Side-chain changes in a nanobody designed against a Bacillota macro domain

The target is a macro domain-containing protein from Bacillota, and the sequence used may represent a single domain of it. The site combines helical surfaces, an adjoining strand and nearby loops.

Target sequence: MPADVIVNAANTTLLGGGGVDGAIHQAAGPELLEACRKLNGCKTGEAKITEAYNLTNAKYIIHTVGPVYSGAPTDPILLGSCYQKSLDLALAHGCERIAFPSISTGVYGYPLEEAAVVALSATLEWLERHPDAELTISYCCYKPAEREAYEKAFRQCNLIS

Starting nanobody (VHH) sequence: QVQLQESGGGLVQAGGSLRLSCAASRSIYGDYIVNWYRQPPGMQRELVATINTDDSTNYADSVKGRFTISRDRARNTVYLQMNSLKPEDTGVYYCNAIVFPTPELIIEAYWGQGTQVTVSS

Backbone model:
Amino acid sequence: MPADVIVNAANTTLLGGGGVDGAIHQAAGPELLEACRKLNGCKTGEAKITEAYNLTNAKYIIHTVGPVYSGAPTDPILLGSCYQKSLDLALAHGCERIAFPSISTGVYGYPLEEAAVVALSATLEWLERHPDAELTISYCCYKPAEREAYEKAFRQCNLIS
Amino acid sequence: QVQLQESGGGLVQAGGSLRLSCAASRSIYGDYIVNWYRQPPGMQRELVATINTDDSTNYADSVKGRFTISRDRARNTVYLQMNSLKPEDTGVYYCNAIVFPTPELIIEAYWGQGTQVTVSS
């Protein structure tokens, strides 16, 4: 999916992992790991930006760290912060197209339907606060279950029929 | 790319009415929400009215009962009918469209350039 910036679901070290993180590092090449080392990690709920290197259809990669799901009331706050901090960085770097994976819903255990609602709610709240932003925000689903969860969340929020 | 153009602003005496229009440059593909915001002089922008994808509406308390948002899908235009205007309604009015193209899981945001509304005593 073409985008100015692709969001990576990273861990706090920023030094790679499995899933989306592993695929992004593999596609971007080894210079990405070198850049990430210089960032000195990233706290849960925060985001940092790098160049996209060998990812030819993006200018930047935004690395964000979602919560390991515990059921605590801070989980949706931290997950929402991932989306909003990533949108902040995209806007600050003049980006118009941003693509998100499903953050925290793999080995971190965030229930898919709840995570999709947090993603959409955080995005809509952010857009309300940023009237000058003209963005295309895509939710890239790699698994059918992720797509089903996002479609359900879009309908629950009255975004589609 | 969709471009939004507001019109219908101007100078009006307190108690008067204005109808703002927000016209899209072409048909909006997919479901969409339209918001009207206003920015009073020297103040932060505030949400005034929303028309949702199912045509349900919401209003700020300060305008409820006086303002009506409506949509003409055939003309790609959203209206804000403003009745019983007060000096405190003075400001720049902006329309904003949040578009959800089907079948994609995408959110697109568009803004107009604004139209001035001035309500004199």
């Amino acid at each position: 999916m073409p985008a100015d910036v692709i969001v990576n679901a990273a861990n706090t070290t920023l030094l790679g992992g499995g899933g989306v993180d592993g695929a992004i590092h593999q596609a971007a090449g080894p210079e990405l790991l070198e850049a990430c080392r210089k960032l000195n990690g990233c706290k849960t709920g925060e985001a940092k930006i790098t160049e996209a290197y060998n990812l030819t259809n993006a200018k930047y990669i935004i690395h964000t760290v979602g919560p390991v799901y515990s059921g605590a009331p801070t989980d949706p706050i931290l997950l929402g912060s991932c989306y909003q901090k990533s949108l902040d960085l995209a806007l600050a770097h003049g980006c118009e197209r941003i693509a998100f994976p499903s953050i925290s819903t793999g080995v971190y255990g965030y229930p898919l339907e709840e995570a999709a609602v947090v993603a959409l709610s955080a995005t809509l709240e952010w857009l309300e606060r940023h009237p000058d932003a003209e963005l295309t925000i895509s939710y890239c689903c790699y698994k059918p279950a992720e797509r089903e969860a996002y479609e359900k969340a879009f309908r629950q929020c009255n975004l589609i029929s | 790319q969709v471009q939004l153009q507001e019109s219908g602003g101007g100078l009006v005496q307190a108690g008067g009415s204005l109808r703002l229009s927000c016209a899209a440059s072409r048909s909006i593909y997919g479901d969409y929400i339209v918001n009207w915001y206003r920015q009073p002089p020297g103040m932060q922008r505030e949400l005034v009215a929303t028309i949702n994808t199912d045509d349900s509406t919401n209003y700020a308390d300060s305008v409820k009962g006086r303002f009506t948002i409506s949509r003409d899908r055939a003309r790609n235009t959203v209206y804000l009918q403003m009745n019983s205007l007060k000096p405190e309604d003075t400001g720049v009015y902006y329309c904003n469209a949040i578009v959800f193209p089907t079948p994609e899981l995408i959110i697109e945001a568009y803004w107009g350039q604004g139209t001035q509304v001035t309500v004199s005593s």

All structures and effects on binding described here are computed predictions, plausible at best, and none has been measured. Numbering runs sequentially along each chain and follows no antibody scheme.

In the starting design, the binder's CDR3 lies along the target strand, with L105, I107 and A109 forming backbone hydrogen bonds to target Y139, I137 and L135, respectively. Binder I98 rests on target L124 and binder F100 on target F154 and L159, while framework residues Y37, R45 and W111 meet the target around E128 and P131. Each candidate is made from, and compared with, the best design so far, called the working design.

The first candidate, I98→W in CDR3, is expected to bind far less tightly than the starting design. The isoleucine lies against L124 on a target helix, whereas the tryptophan variant cannot be placed reliably on the target. The large indole may not fit the interface as it is arranged here. The change is discarded.

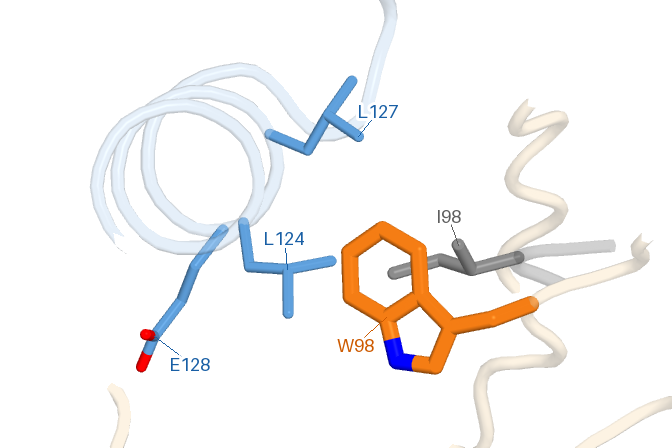
Binder I98→W beside target L124, L127 and E128, with the old side chain in gray, the new one in orange and target residues in blue. The close-ups each come from a single predicted structure, whose polar contacts are dashed; a bond that most other predictions lack is treated as absent in the text.

Against the working design, the CDR3 pair I106→L and Y110→E loses heavily on predicted affinity. Binder I106 originally sits against S138 of the target strand, and Y110 only grazes target E134. The candidate has no dependable binding geometry, so the effect of altered branching cannot be separated from that of the added negative charge. Neither change is kept.

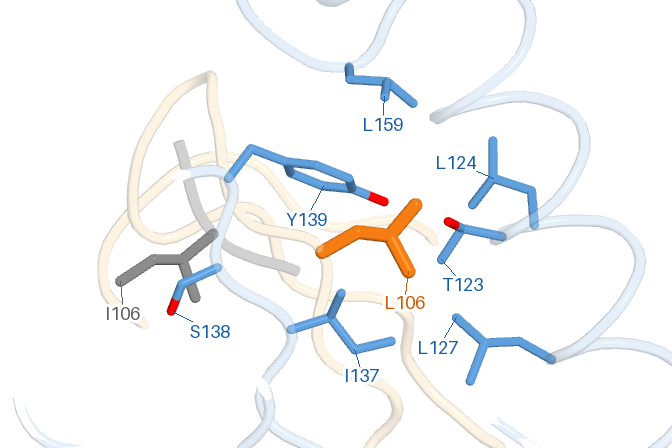
Binder I106→L, laid onto the earlier design's pose, near target I137, S138 and Y139.

For T53→M in CDR2, the computed verdict is steady binding. The threonine's hydrogen bond to the backbone of target N158 gives way to methionine packing against the same loop residue. One kind of contact appears to compensate for the other, and T53 stays.

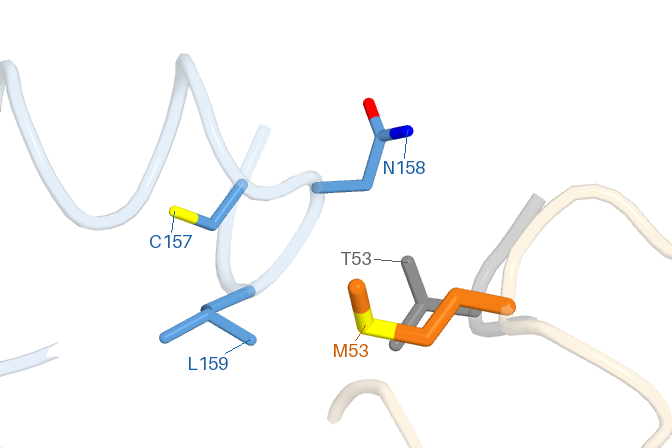
Binder T53→M with target C157, N158 and L159.

The L105→G candidate is predicted to bind much more weakly than the working design. Besides pairing with the backbone of target Y139, this CDR3 leucine contacts target C141, R147, Y150, E151 and F154. With glycine, no convincing complex forms. Removing the side chain probably empties this patch and makes the loop more flexible, and the leucine is retained.

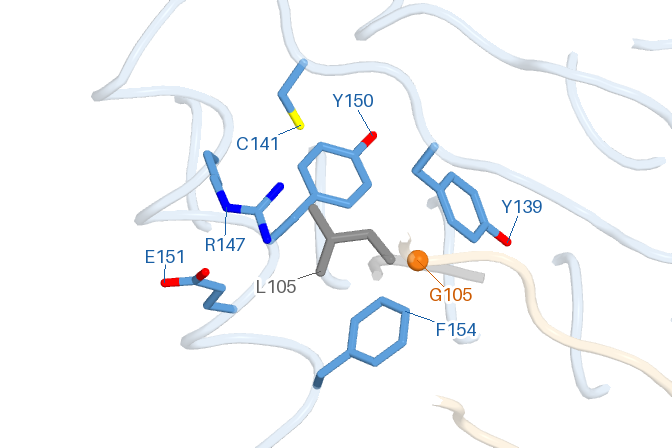
Binder L105→G, laid onto the earlier design's pose, with target Y139, C141, R147, Y150, E151 and F154.

Compared with the working design, D31→P in CDR1 roughly ties on modelled affinity. The aspartate only brushes target L159, I160 and S161, and the proline makes no lasting contact, so there seems to be little to lose in this pose. Elsewhere, binder I107 picks up target T123. The change is not adopted.

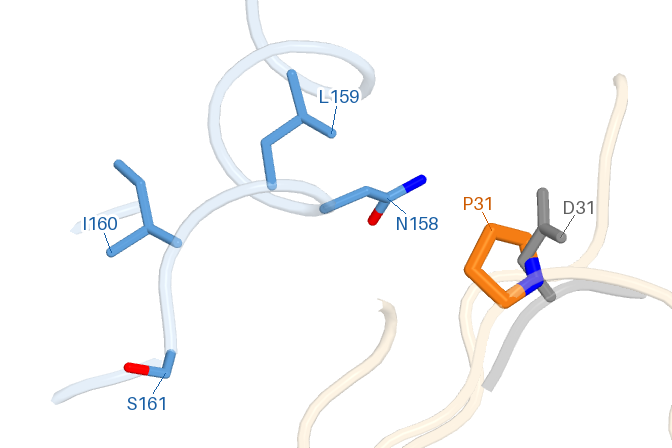
Binder D31→P near target N158, L159, I160 and S161.

With P101→L in CDR3, predicted binding improves. The proline has no persistent target contact, and the leucine only just reaches target F154. Elsewhere, binder D31 gains a hydrogen bond to target N158 and binder F100 settles against target L124, while binder Y37 loses its packing on target E128. The benefit may be indirect, arising as the loop is freed from proline's backbone constraint. L101 enters the working design.

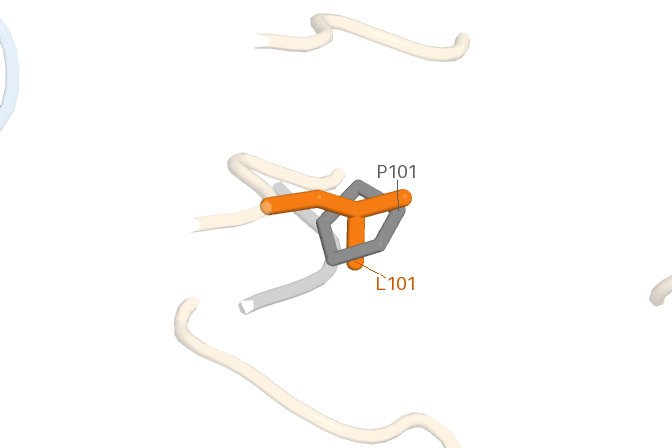
Binder P101→L, with no target residue close enough to be drawn.

The candidate combining F100→W and I107→F in CDR3 is expected to bind far less tightly. In the working design, F100 lies against target L124, F154 and N158, while I107 pairs with the backbone of target I137 and contacts Y139 and F154. After both are enlarged, the binder's placement becomes uncertain. Crowding around target F154 is plausible, but neither change can be singled out, and both are dropped.

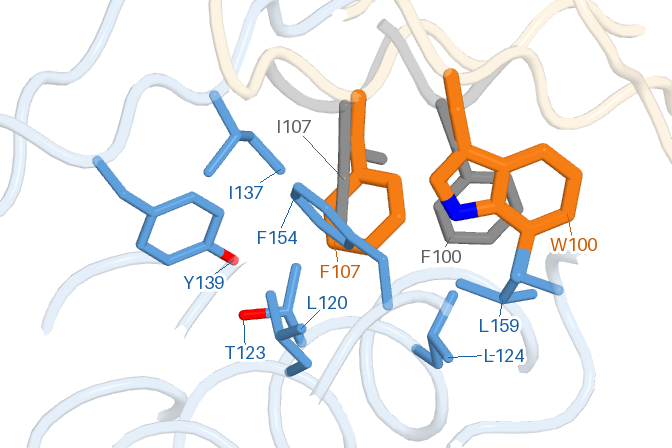
Binder I107→F and F100→W among target residues including L124, I137, Y139 and F154.

Against the working design, I107→S loses by a wide margin on computed affinity. The isoleucine lies on the aromatic rings of target Y139 and F154, and the serine variant finds no well-defined position. Serine could in principle keep the backbone bond to target I137, which suggests that the missing hydrophobic side chain is what matters. The candidate is set aside.

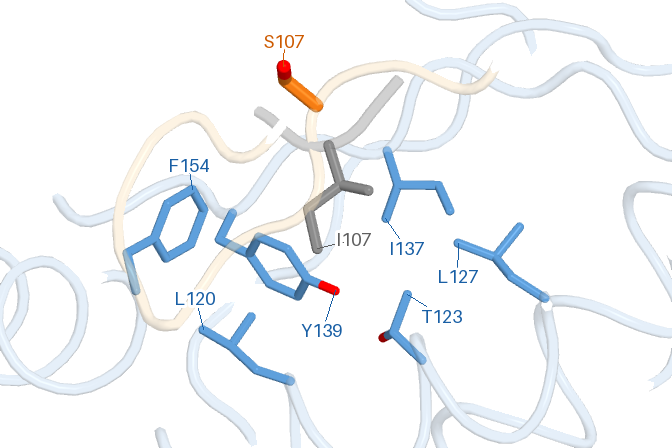
Binder I107→S, laid onto the earlier design's pose, near target I137, Y139 and F154.

For T102→S together with I107→L, both in CDR3, the predicted verdict is improved binding. Binder position 102 trades packing on target F154 for a hydrogen bond and close contact with E151, a carboxylate well suited to a serine hydroxyl. L107 keeps the backbone bond to target I137 and the contact with F154, but leans on T123 in place of Y139.

The pose also shifts. Binder D31 and I33 now meet target F154, and D31 forms a salt bridge with target R155, while binder D31 and T53 release target N158. The gain cannot be assigned to either change alone, and both are carried forward.

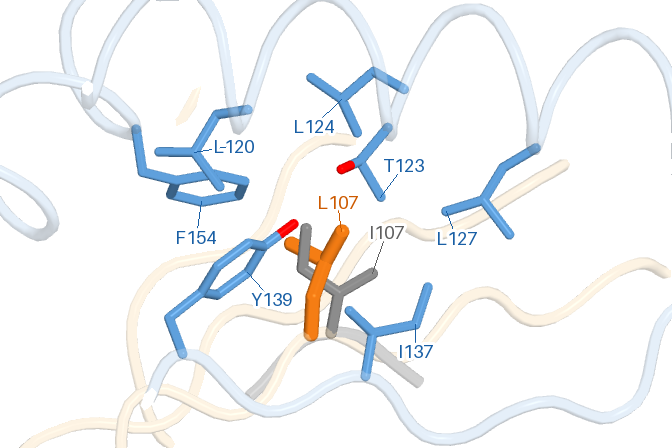
Binder I107→L among target residues including T123, I137, Y139 and F154.

The Y59→T candidate, altered in CDR2, is predicted to bind about as well as the working design. Either side chain merely skims target I160, so the aromatic ring probably contributes little. Binder L107 gains a contact with target L124 without evident benefit, and Y59 remains.

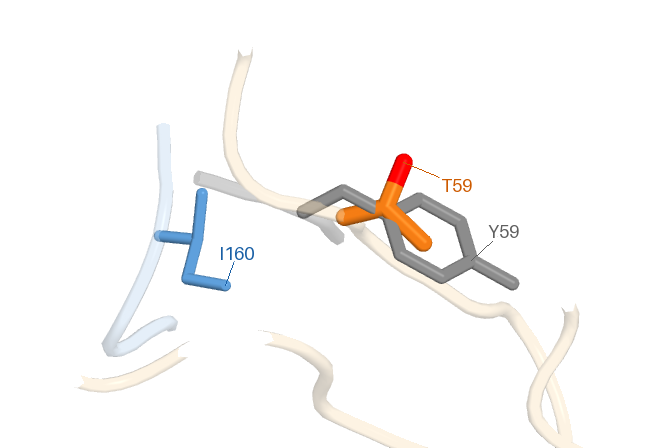
Binder Y59→T beside target I160.

Set against the working design, N35→L in CDR1 with L107→W in CDR3 approximately ties on predicted affinity. N35 scarcely reaches target L159, whereas L35 packs against both L159 and E128. W107 preserves the strand pairing, extends its packing from target T123 and F154 to L120, L124, L127, I137 and Y139, and hydrogen-bonds to Y139. These gains may be offset by losses elsewhere, including the salt bridge from binder D31 to target R155 and the contact of binder L47 with target L159. Neither change is adopted.

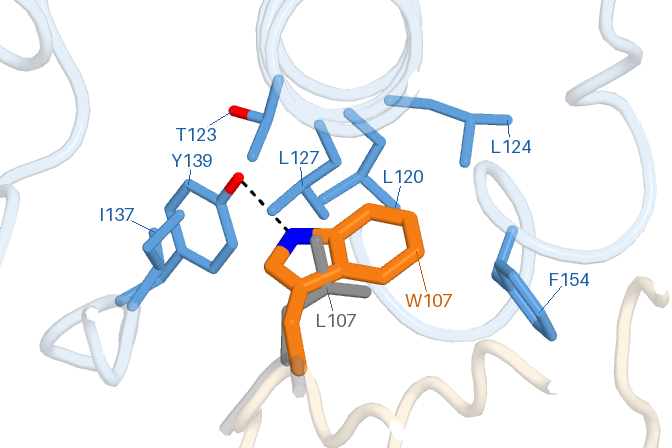
Binder L107→W with target L120, T123, L124, L127, I137, Y139 and F154.

When I98→W is made in the current working design, computed binding improves. The isoleucine contacts target L124 and F154, and the broader indole keeps these while reaching L127 and E128. Binder Y37 gains a hydrogen bond to target E128 and binder L107 adds target L124 and L127, although binder E108 lets go of target T136. The same change fares very poorly in the starting design, so the intervening CDR3 changes and shifted pose have presumably made room for the ring. W98 is carried forward.

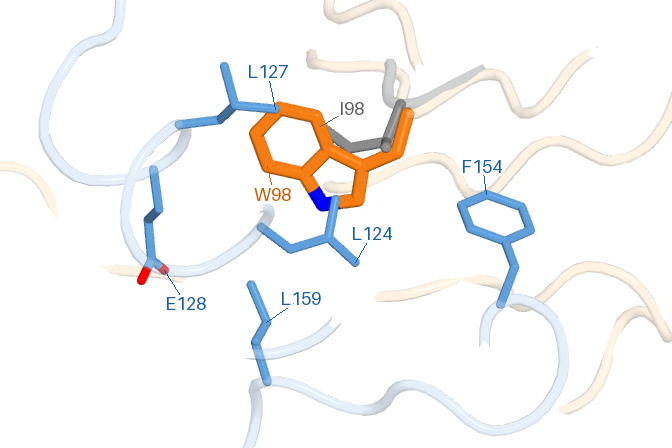
Binder I98→W with target L124, L127, E128, F154 and L159.

The P103→E candidate, altered in CDR3, is expected to bind less tightly than the working design. The proline makes only glancing contact with target R147, whereas in the variant both E103 and its neighbor S102 form backbone hydrogen bonds to that arginine. These added contacts do not explain the decline. P103 is kept.

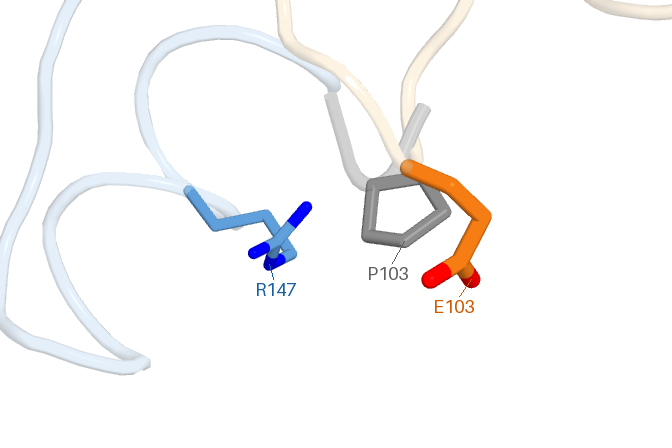
Binder P103→E beside target R147.

Against the working design, N58→D in CDR2 with V99→D in CDR3 loses heavily on modelled affinity. Beforehand, N58 rests on target I160 and V99 lightly touches target F154; afterward, no reliable complex is obtained. Carboxylates are costly to bury near hydrophobic groups, which may account for the result, though either change could be responsible. Both are rejected.

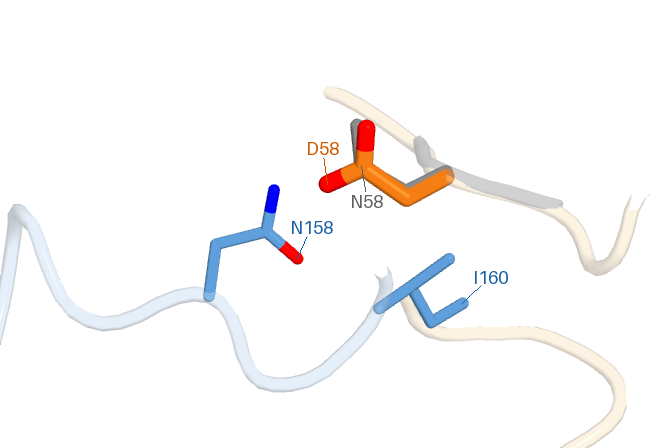
Binder N58→D, laid onto the earlier design's pose, near target N158 and I160.

For L105→P, the computed verdict is much weaker binding. Proline retains a backbone hydrogen bond with target Y139 and packing on Y139 and C141, but no longer reaches the helix residues R147 and Y150. Binder F100 and S102 also lose packing on target Y139 and E151, respectively. As with glycine, the likely cause is the loss of leucine's reach, perhaps with an altered loop shape. L105 stays.

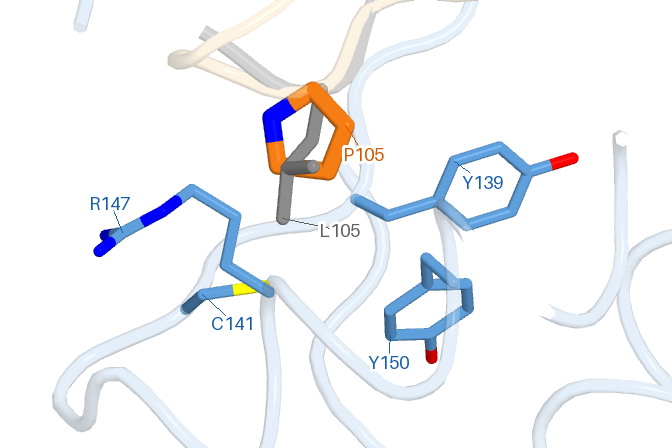
Binder L105→P with target Y139, C141, R147 and Y150.

The reversion L107→I is predicted to bind about as tightly as the working design. Isoleucine keeps the backbone bond to target I137 and the contact with F154, exchanging T123, L124 and L127 for L120 and Y139. This largely hydrophobic patch seems to accept either isomer. The tie hints that T102→S mattered in the earlier paired gain, but W98 has since changed the context. L107 is retained.

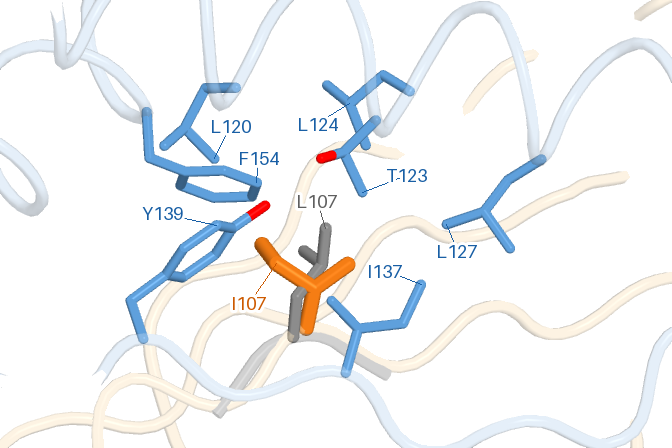
Binder L107→I with target L120, T123, L124, L127, I137, Y139 and F154.

Relative to the working design, E104→F in CDR3 loses substantially on predicted affinity. The glutamate hardly contacts target Y139, while the phenylalanine settles on target M1 and C140 and the pose moves. Binder P103 gains contacts with target C141 and Y142, but binder D31 loses target F154 and R155, and binder Y37 loses its hydrogen bond to target E128. The new hydrophobic contact may draw the binder out of a better arrangement. The change is discarded.

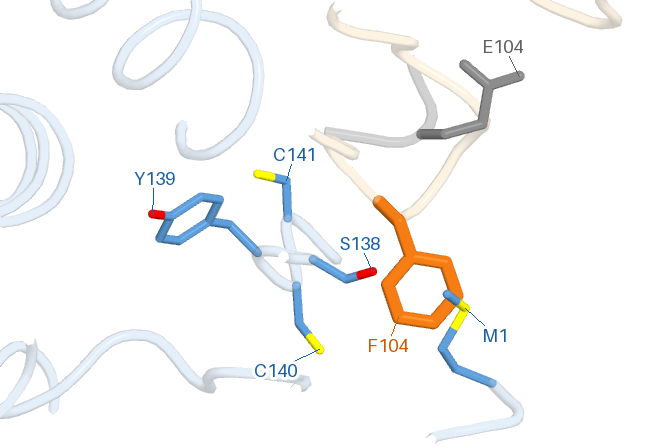
Binder E104→F with target M1, S138, Y139, C140 and C141.

With A109→L in CDR3, predicted binding worsens sharply. The alanine sits directly against target L127, and the leucine variant cannot be positioned with confidence. There is probably little room beyond a methyl group here, and A109 is kept.

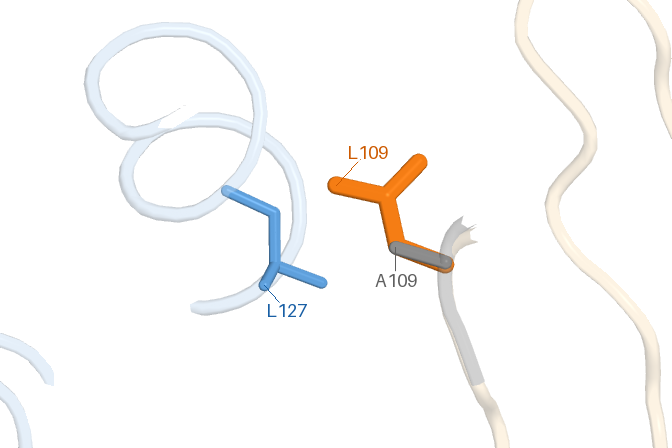
Binder A109→L, laid onto the earlier design's pose, beside target L127.

The best design overall carries I98→W, P101→L, T102→S and I107→L, all in CDR3. It is predicted to bind far better than the starting design, and its interface is modelled with confidence.

Final sequence: QVQLQESGGGLVQAGGSLRLSCAASRSIYGDYIVNWYRQPPGMQRELVATINTDDSTNYADSVKGRFTISRDRARNTVYLQMNSLKPEDTGVYYCNAWVFLSPELILEAYWGQGTQVTVSS

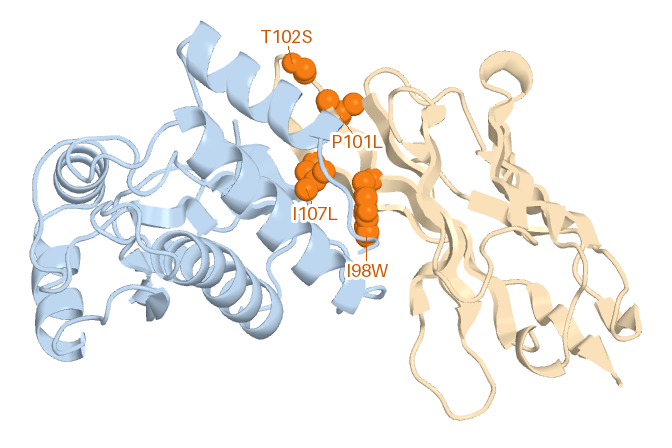
The final complex, with the target in pale blue, the binder in pale orange and side chains that differ from the start as orange spheres.

The predictions favor a CDR3 that pairs with the target strand at I137 and Y139 while laying hydrophobic side chains on the neighboring helices. Binder position 105 does best with leucine, which reaches target R147 and Y150. Position 107 calls for a substantial nonpolar side chain, with leucine and isoleucine comparable, and position 109 for a small one. Binder F100 and W98 cover target F154, and W98 also spans target L124, L127 and E128, although tryptophan is favored only after the changes at 101, 102 and 107. Around this core, the favored design has polar links from binder S102 to target E151, binder D31 to target R155 and binder Y37 to target E128.

The predictions argue against glycine or proline at binder position 105, serine at 107, leucine at 109, glutamate at 103 and phenylalanine at 104. They also disfavor, as pairs, aspartates at 58 and 99, larger aromatics at 100 and 107, and I106→L with Y110→E. Extra contacts alone do not ensure better predicted binding, and a side chain has to be judged in the loop and pose that surround it.